Mutating a minibinder against adenosylcobinamide kinase

The target is adenosylcobinamide kinase from a Lachnospiraceae bacterium.

Target sequence: MKILICGGSKSGKSAFAERIALLLSSPHYYVATMIATDEEDRDRIRRHKGRRSGLSFQTVEQGRDLTRALEQREKEGTFLVEAMTSLLANEMFGSGSYDPEAGERVWEDLETFLREVEHVVLVFDSLYSDTTKLDEGSESFRRALAQLQICAAKSCDLCIEVCLGEAVVWKGRMEWDALCKEMDGGKGMSPGCGG

Starting binder: RTLREAIEAAEEAARDDDDDGALDRLEAAVDALYEALEEEAGDDDDDERRERRRRLYRASLRIARRAYERGLPVGEALEILSGIFLRFLELNV

A model of the two together, with the target as the first chain:
């Protein structure tokens, strides 16, 4: 199953994406795309690691070249990519100069990734709400991210946006309803399952 | 009225004020956004498309209430709600 999850920085999308990925086939890989560039980035990385503490994820650090995250990994498992936003930023700006081809290259890598793996959860940061240092960019970055998200959504079975703990289902209502049943059977109240 | 015009009107109406009527303003904005979305529906509209818009509407009312309960400024809540409606229209789902 291919899942796209988007939302703002305080939406709850990260915890939600982790919970959904854990419902899918093991092993569970966490593809960490953030590369620390300052103390704010290091704090974000620490918070993400803290949230994963005690969960069954295997961390794969992959700031660029997304398809390399598949090397020596079980493709029948589940890959949580957090986040496509940071991946694009790293590819576009990470060499010290702007790369206008990064958007197309990241899409080609993602398309290959989606073909090769059984289950994936892709996380995108929303550009309409509070921005992080990685979400701040030129008009070129915003345009490339939007195009990447549109192309990824076409290849996904389930597309949701998380807003203030509520899930808005754009695509894949049947897949969403099935996941909500699994989460409720676990005796937990899941974000947005009441809708 | 277009969705863009409804968004602009809601943002203008939500300029900084006290929060006594904040939930009512958010719900009114969601109503206006939904009405604009309904007016943009084409001649080939069907039951599935109508149900998707109604689900968006119901979810948006819950988001508005949750924003109010958390004390988010009305402007921030409207930015979130407007973004959802714009993405719905853009993605053509």
């Amino acid at each position: 199953m291919k899942i796209l999850i988007c939302g703002g920085s305080k939406s709850g999308k990260s915890a939600f994406a982790e919970r959904i990925a854990l419902l899918l086939s093991s092993p569970h890989y966490y593809v960490a795309t953030m590369i620390a560039t300052d103390e704010e980035d290091r704090d974000r990385i620490r918070r993400h690691k803290g949230r994963r503490s005690g969960l069954s994820f295997q961390t794969v650090e992959q700031g660029r070249d997304l398809t390399r995250a598949l090397e020596q990994r079980e493709k029948e498992g589940t890959f949580l990519v957090e986040a496509m936003t940071s991946l694009l930023a790293n590819e576009m700006f990470g060499s010290g100069s702007y790369d206008p081809e990064a958007g197309e290259r990241v899409w080609e890598d993602l398309e290959t990734f989606l073909r090769e793996v059984e289950h994936v959860v892709l996380v995108f940061d929303s550009l309409y709400s509070d921005t992080t240092k990685l979400d701040e960019g030129s008009e070129s970055f915003r345009r490339a991210l939007a195009q990447l998200q549109i192309c990824a959504a076409k290849s996904c079975d389930l597309c949701i946006e998380v807003c203030l703990g509520e899930a808005v289902v754009w695509k894949g209502r049947m897949e969403w309803d099935a996941l909500c049943k699994e989460m409720d059977g676990g005796k937990g109240m899941s974000p947005g399952c009441g809708g | 009225r277009t969705l863009r015009e409804a968004i602009e009107a809601a943002e203008e109406a939500a300029r900084d004020d006290d929060d006594d009527g904040a939930l009512d303003r958010l719900e009114a904005a969601v109503d206006a956004l939904y009405e604009a979305l309904e007016e943009e529906a084409g001649d080939d509209d069907d039951d599935e498309r109508r149900e998707r818009r109604r689900r968006l509407y119901r979810a948006s009312l819950r988001i508005a209430r949750r924003a109010y309960e958390r004390g988010l400024p009305v402007g921030e809540a409207l930015e979130i709600l407007s973004g959802i409606f714009l993405r719905f229209l853009e993605l053509n789902v």

All structures and binding outcomes here are computed, not measured.

1. The first round is R55K/R62K/I80E. In the binder's third helix, Arg55 lies against the target's like-charged Arg173 and Arg62 forms a salt bridge with target Glu166, while Ile80 in the fourth helix touches target Cys163. The variant ranks worse than the start, which remains the working design. Lys55 has no steady contact, Glu80 still meets Cys163, and Lys62 trades the bridge for a hydrogen bond to the target's Gly194 backbone. Lysine keeps the charge but may not reproduce arginine's geometry.

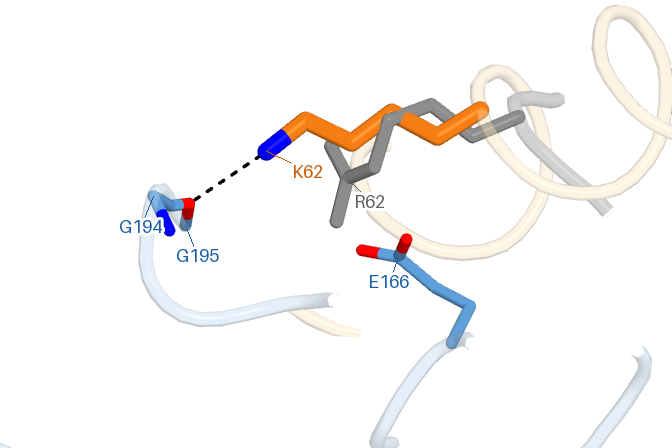
R62K near target Glu166 and Gly194, with the old side chain gray, the new one orange and target residues blue. In every panel, a dashed line is a polar contact in that particular model; the text follows the consensus of the predictions, so the two can differ.

2. Next comes L72K/R87H/L91A. The binder's loop residue Leu72 touches target Leu164. In helix four, Arg87 bridges to target Glu161 and rests on Tyr128 and Trp170, and Leu91 shares that tryptophan. This ranks worse. His87 keeps Trp170 and hydrogen-bonds to Glu161, but Lys72 only grazes Leu164 and Ala91 loses contact, so thinner hydrophobic packing is a likely cost.

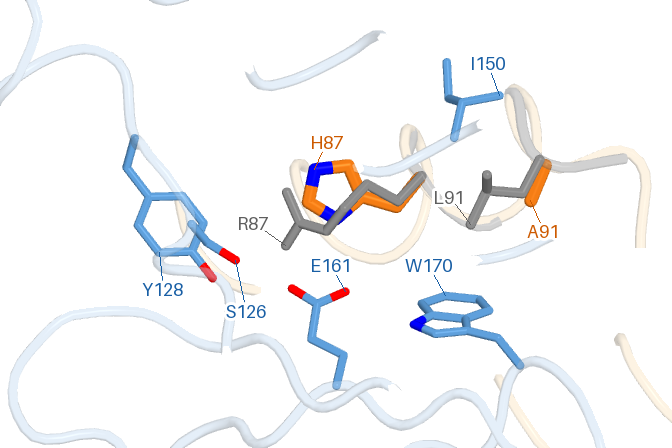
R87H and L91A beside target Tyr128, Glu161 and Trp170.

3. L72I/R87Y revisits the binder's Leu72, on target Leu164, and Arg87, the partner of target Glu161. The ranking is worse. Ile72 holds its contact, and Tyr87 spreads over the target's Cys6, Leu127, Tyr128 and Trp170, with a hydrogen bond to Gln149. The Glu161 bridge is gone, but the contacts alone do not explain why this broader packing falls short.

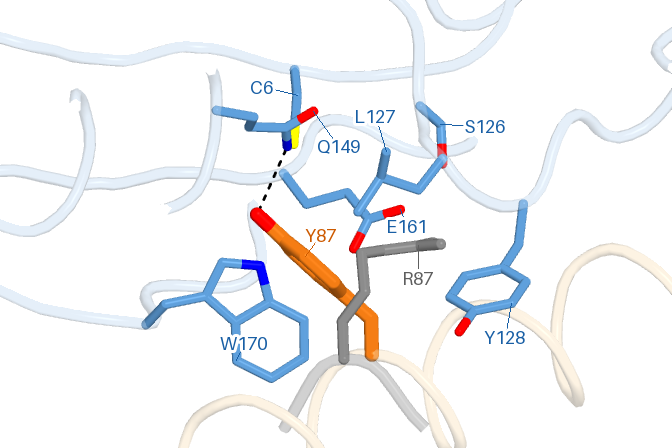
R87Y among target Leu127, Tyr128, Gln149 and Trp170.

4. R62N/I84R replaces the arginine paired with target Glu166 and a helix-four isoleucine resting on target Cys163. The result ranks far worse, and no reliable binding pose emerges. Losing a salt bridge while pushing a charge into a nonpolar contact could account for it, though the two effects cannot be separated.

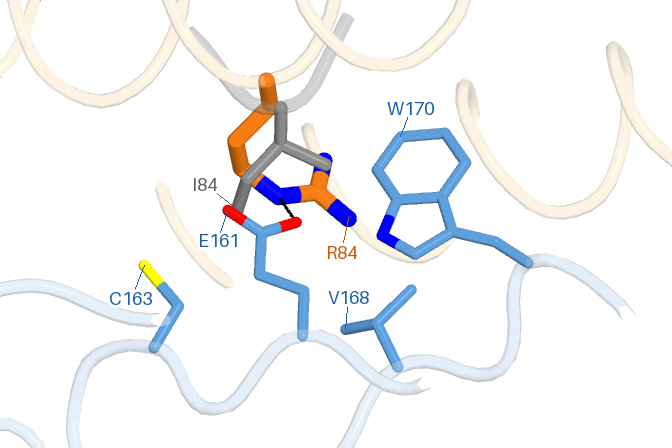
I84R with target Glu161, Cys163 and Val168.

5. In A59D/R66Y/V93L, the binder's Ala59 only brushes target Val168, and its terminal Val93 touches target Trp170. Arg66, in helix three, bridges to target Glu166 and grips Leu164 through packing and a backbone hydrogen bond. The trio ranks worse. Asp59 stays marginal and Leu93 adds target Lys171, but Tyr66 keeps only packing on Glu166. The loss of arginine's two polar links probably outweighs the gains.

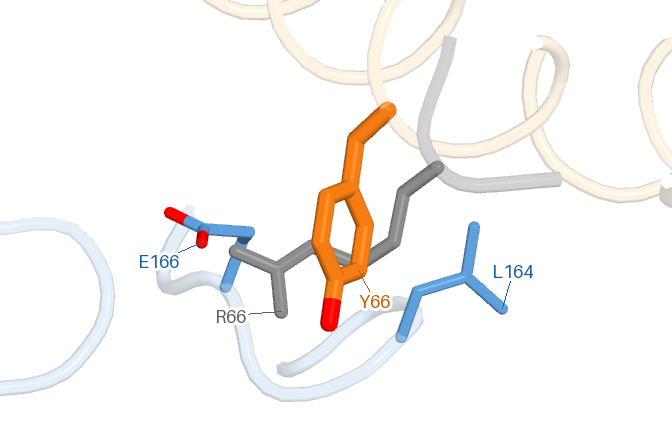
R66Y beside target Leu164 and Glu166.

6. A59T/F88Y changes the binder's Ala59, at the fringe of target Val168, and Phe88, a helix-four residue with no steady target contact. The pair ranks better and becomes the working design. Thr59 lightly touches the target strand from Glu166 to Val168, and Tyr88 settles against Trp170. That aromatic contact is a plausible source of the gain, although neither mutation is tried alone.

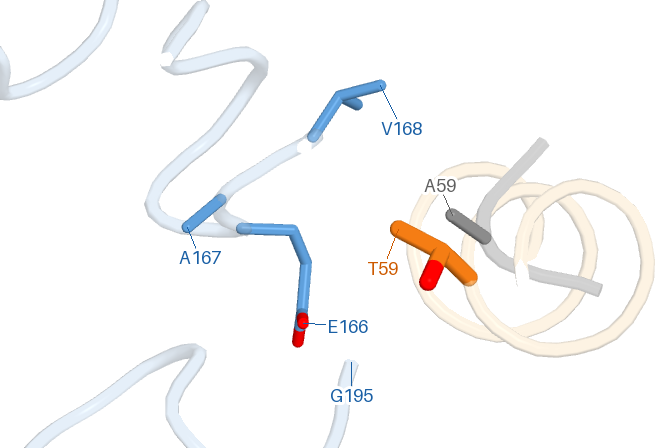
A59T near target Glu166, Ala167 and Val168.

7. R87I/L91I alters two binder residues lying on target Trp170, with Arg87 also bridging to Glu161. It ranks far worse. Both isoleucines touch Trp170 and Ile91 adds target Ala153, but the bridge disappears, as do the binder's Leu72 and Ile80 contacts with target Leu164 and Cys163. Isoleucine branches close to the backbone, so the pair may seat the helix differently.

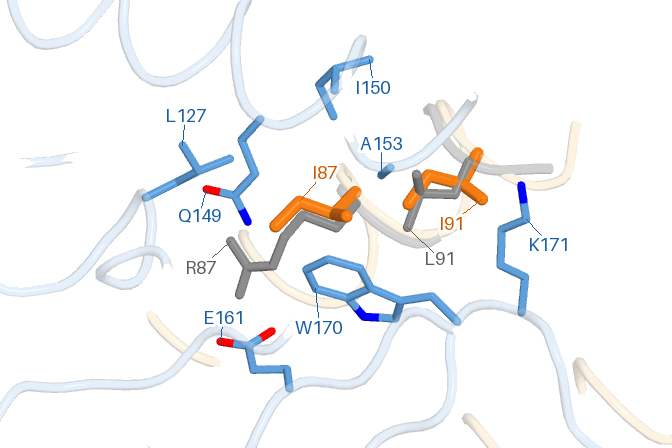
R87I and L91I near target Ala153, Glu161 and Trp170, with the old binder laid onto the new pose.

8. R52E/G83S/R87I combines the same replacement of Arg87, on target Glu161 and Trp170, with changes at Arg52 in helix three and Gly83 in helix four, neither in steady contact. This combination ranks better and is carried forward. The pose shifts: Glu52 bridges to target Arg173, Ile87 meets target Ile150 and Trp170, and the binder's Ser83, Glu79 and Ile80 gather on target Tyr128. Some packing on the target's Cys163 and Leu164 is lost. The new charge pair and packing seem to compensate, and Ile87 evidently can work in a suitable setting.

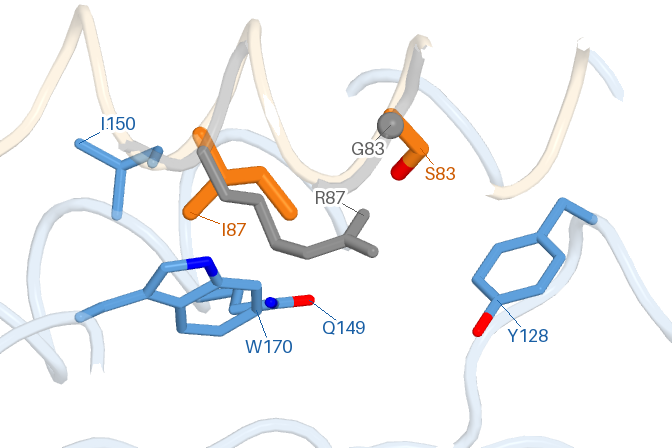
R87I and G83S by target Tyr128, Ile150 and Trp170, with the old binder laid onto the new pose.

9. I63T/Y88H swaps the helix-three isoleucine lying across target Cys163 and Glu166, along with the tyrosine on target Trp170. The variant ranks far worse and yields no trustworthy pose. Both replacements are smaller and more polar, which may weaken the packing of both helices at once.

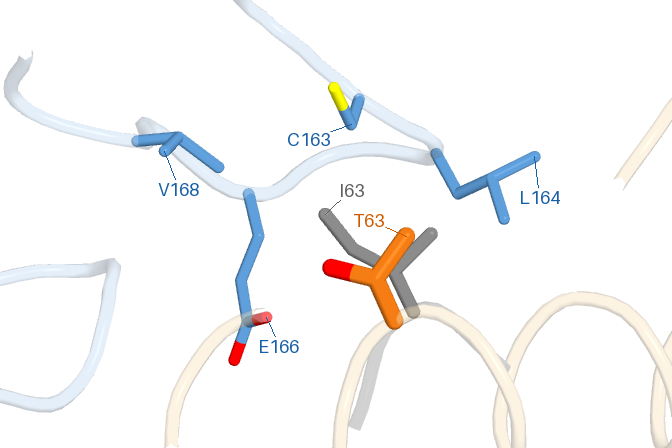
I63T with target Cys163, Glu166 and Val168.

10. The next round, E52D/S83M/E90Q, involves the binder's Glu52 on target Arg173, Ser83 on target Tyr128, and Glu90, which touches Ile150 and bridges to Lys154 on a target helix. It comes out worse. Met83 still meets Tyr128, and the shorter Asp52 keeps its bridge but loses its packing. Neutral Gln90 retains only Ile150, suggesting that the charge at this position is useful.

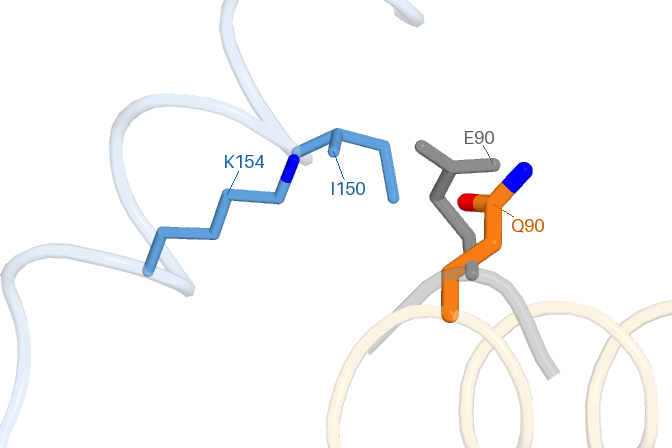
E90Q beside target Ile150 and Lys154.

11. R62Q/I87K/N92D acts on the binder's Arg62, paired with target Glu166, Ile87, on target Ile150 and Trp170, and Asn92, hydrogen-bonded to the Trp170 backbone. These mutations rank worse. In a shifted pose, Lys87 recovers the bridge to target Glu161, but Gln62 merely packs, Asp92 loses contact, and the binder's Glu52 leaves target Arg173. One restored bridge apparently cannot cover these losses.

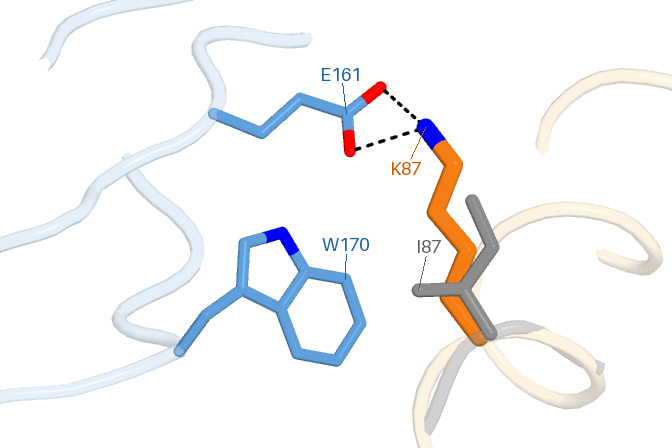
I87K near target Glu161 and Trp170, with the old binder laid onto the new pose.

12. R62I/I87L/E90M replaces the binder's Arg62 and Glu90, which bridge to target Glu166 and Lys154, and its Ile87, on target Ile150 and Trp170. The ranking is far worse. Ile62 and Met90 still pack against the target but cannot pair with its charges, and Leu87 touches only Trp170. The two missing salt bridges are the likeliest cause.

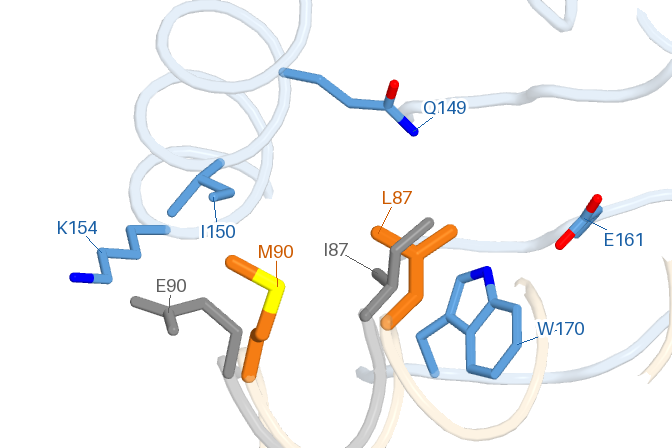
I87L and E90M with target Ile150, Lys154 and Trp170.

13. R55D/R62N/L91M takes out the arginines facing target Arg173 and Glu166, and the leucine on target Ala153 and Trp170. This ranks far worse, with no dependable pose to inspect. An aspartate near Arg173 looks sensible on charge alone, but any benefit may be swamped by the other changes. Both variants carrying Asn62 lack a credible pose, though neither isolates it.

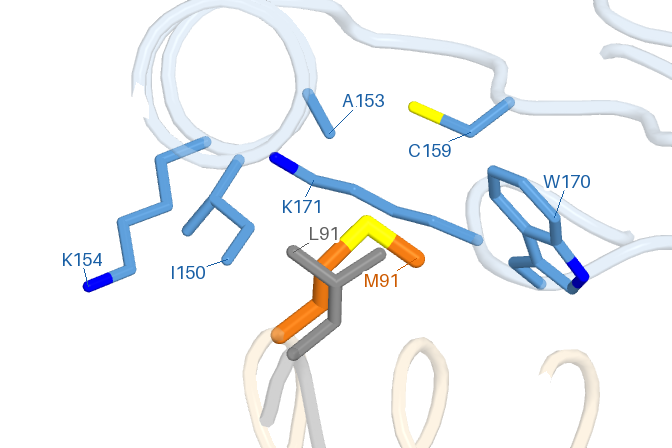
L91M near target Ile150, Ala153 and Trp170.

14. In R55N/E79S/L91F, the binder's Arg55 starts against target Arg173, Glu79 against target Tyr128, and Leu91 against target Ala153 and Trp170. The outcome is a far worse rank. Phe91 keeps both partners, but Asn55 hardly reaches Arg173, Ser79 loses contact, and the binder's Glu52 gives up its bridge. Any relief from charge repulsion seems outweighed by the looser hold on Arg173 and Tyr128.

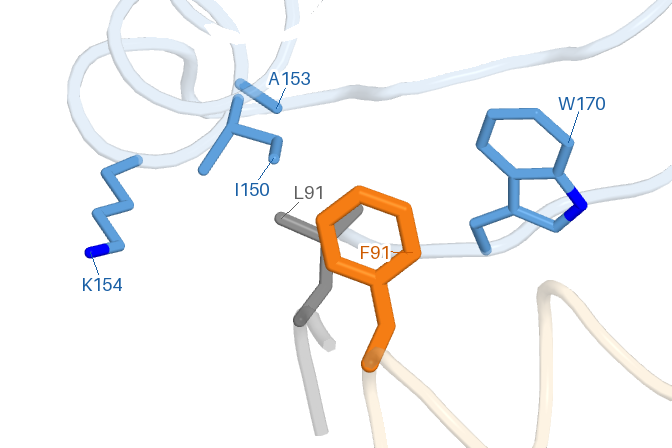
L91F beside target Ala153 and Trp170.

15. R1P/P73S/I80R changes two binder loop residues with no steady target contact, plus Ile80, which now rests on target Tyr128. The variant ranks better and takes over as the working design. Arg80 lies along the target's Tyr128 and Cys163 and bridges to Asp130, while the binder's Glu79 gains a hydrogen bond to the target's Ser129 backbone. Arginine, with a long stem and charged tip, suits this mixed surface and probably drives the gain. Pro1 and Ser73 stay off the target, though they could act indirectly.

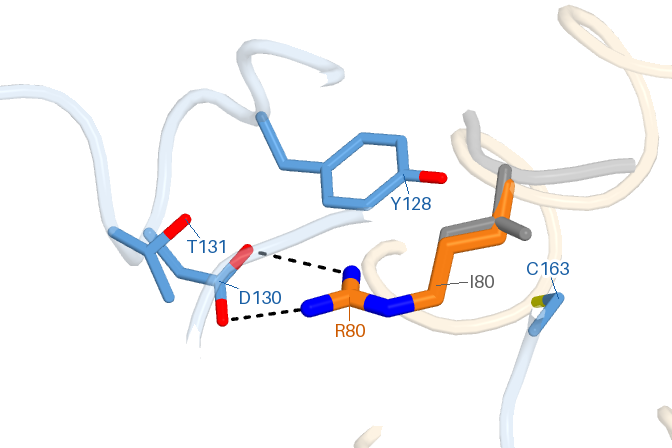
I80R among target Tyr128, Asp130 and Cys163.

16. R62H/L91Y replaces the binder's Arg62, bridged to target Glu166, and Leu91, nestled among target Ile150, Ala153 and Trp170. The pair ranks far worse. His62 packs without a bridge, Tyr91 retains only Ala153, and the binder's Glu52 parts from target Arg173. Tyrosine may fit the leucine's niche poorly, compounding the lost charge pairs.

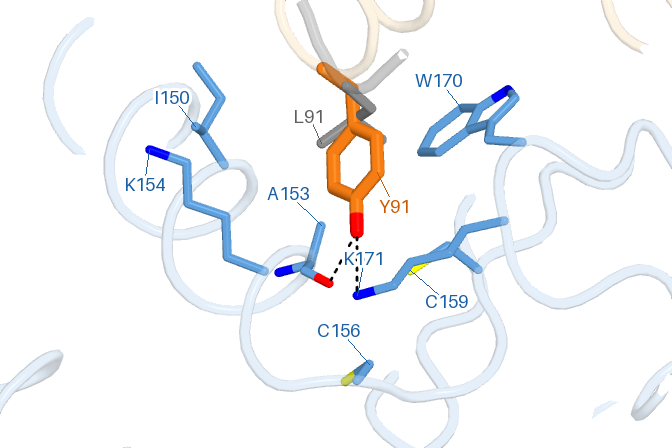
L91Y near target Ile150, Ala153 and Trp170.

The best design is the one from round 15, carrying R1P/R52E/A59T/P73S/I80R/G83S/R87I/F88Y. It ranks far better than the start, and its interface is predicted with confidence.

Final binder: PTLREAIEAAEEAARDDDDDGALDRLEAAVDALYEALEEEAGDDDDDERREERRRLYRTSLRIARRAYERGLSVGEALERLSSIFLIYLELNV

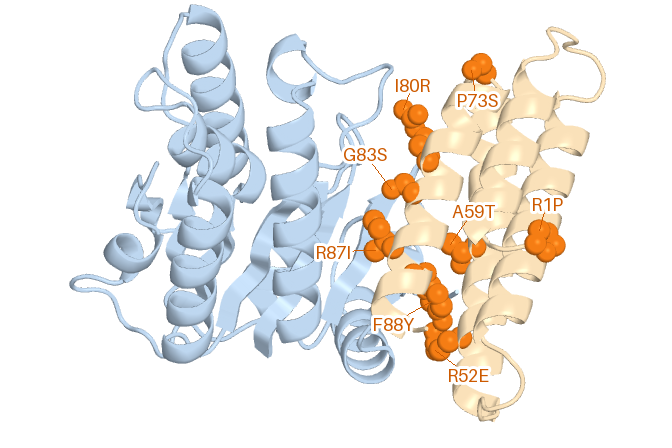
The final complex, with the target pale blue, the binder pale orange and side chains that differ from the start as orange spheres.

The predictions favor a binder with nonpolar packing flanked by matched charges. Its Ile63 and Ile84 cover target Cys163, while Ile87, Tyr88 and Leu91 surround target Trp170, whose backbone hydrogen-bonds to the binder's Asn92. Around them, arginines at binder positions 62 and 66 pair with target Glu166, and Arg80 pairs with target Asp130 while packing on Tyr128. Glutamates at binder positions 52 and 90 answer target Arg173 and Lys154.

The predictions disfavor giving up these bridges for packing alone, or putting polar side chains at binder positions 63 and 84. Every variant that replaces Arg62 or Leu91 ranks worse, even with a close chemical relative. Because the mutations always come in groups, these preferences are inferences, and position 87 shows how much the value of one side chain can depend on the changes that accompany it.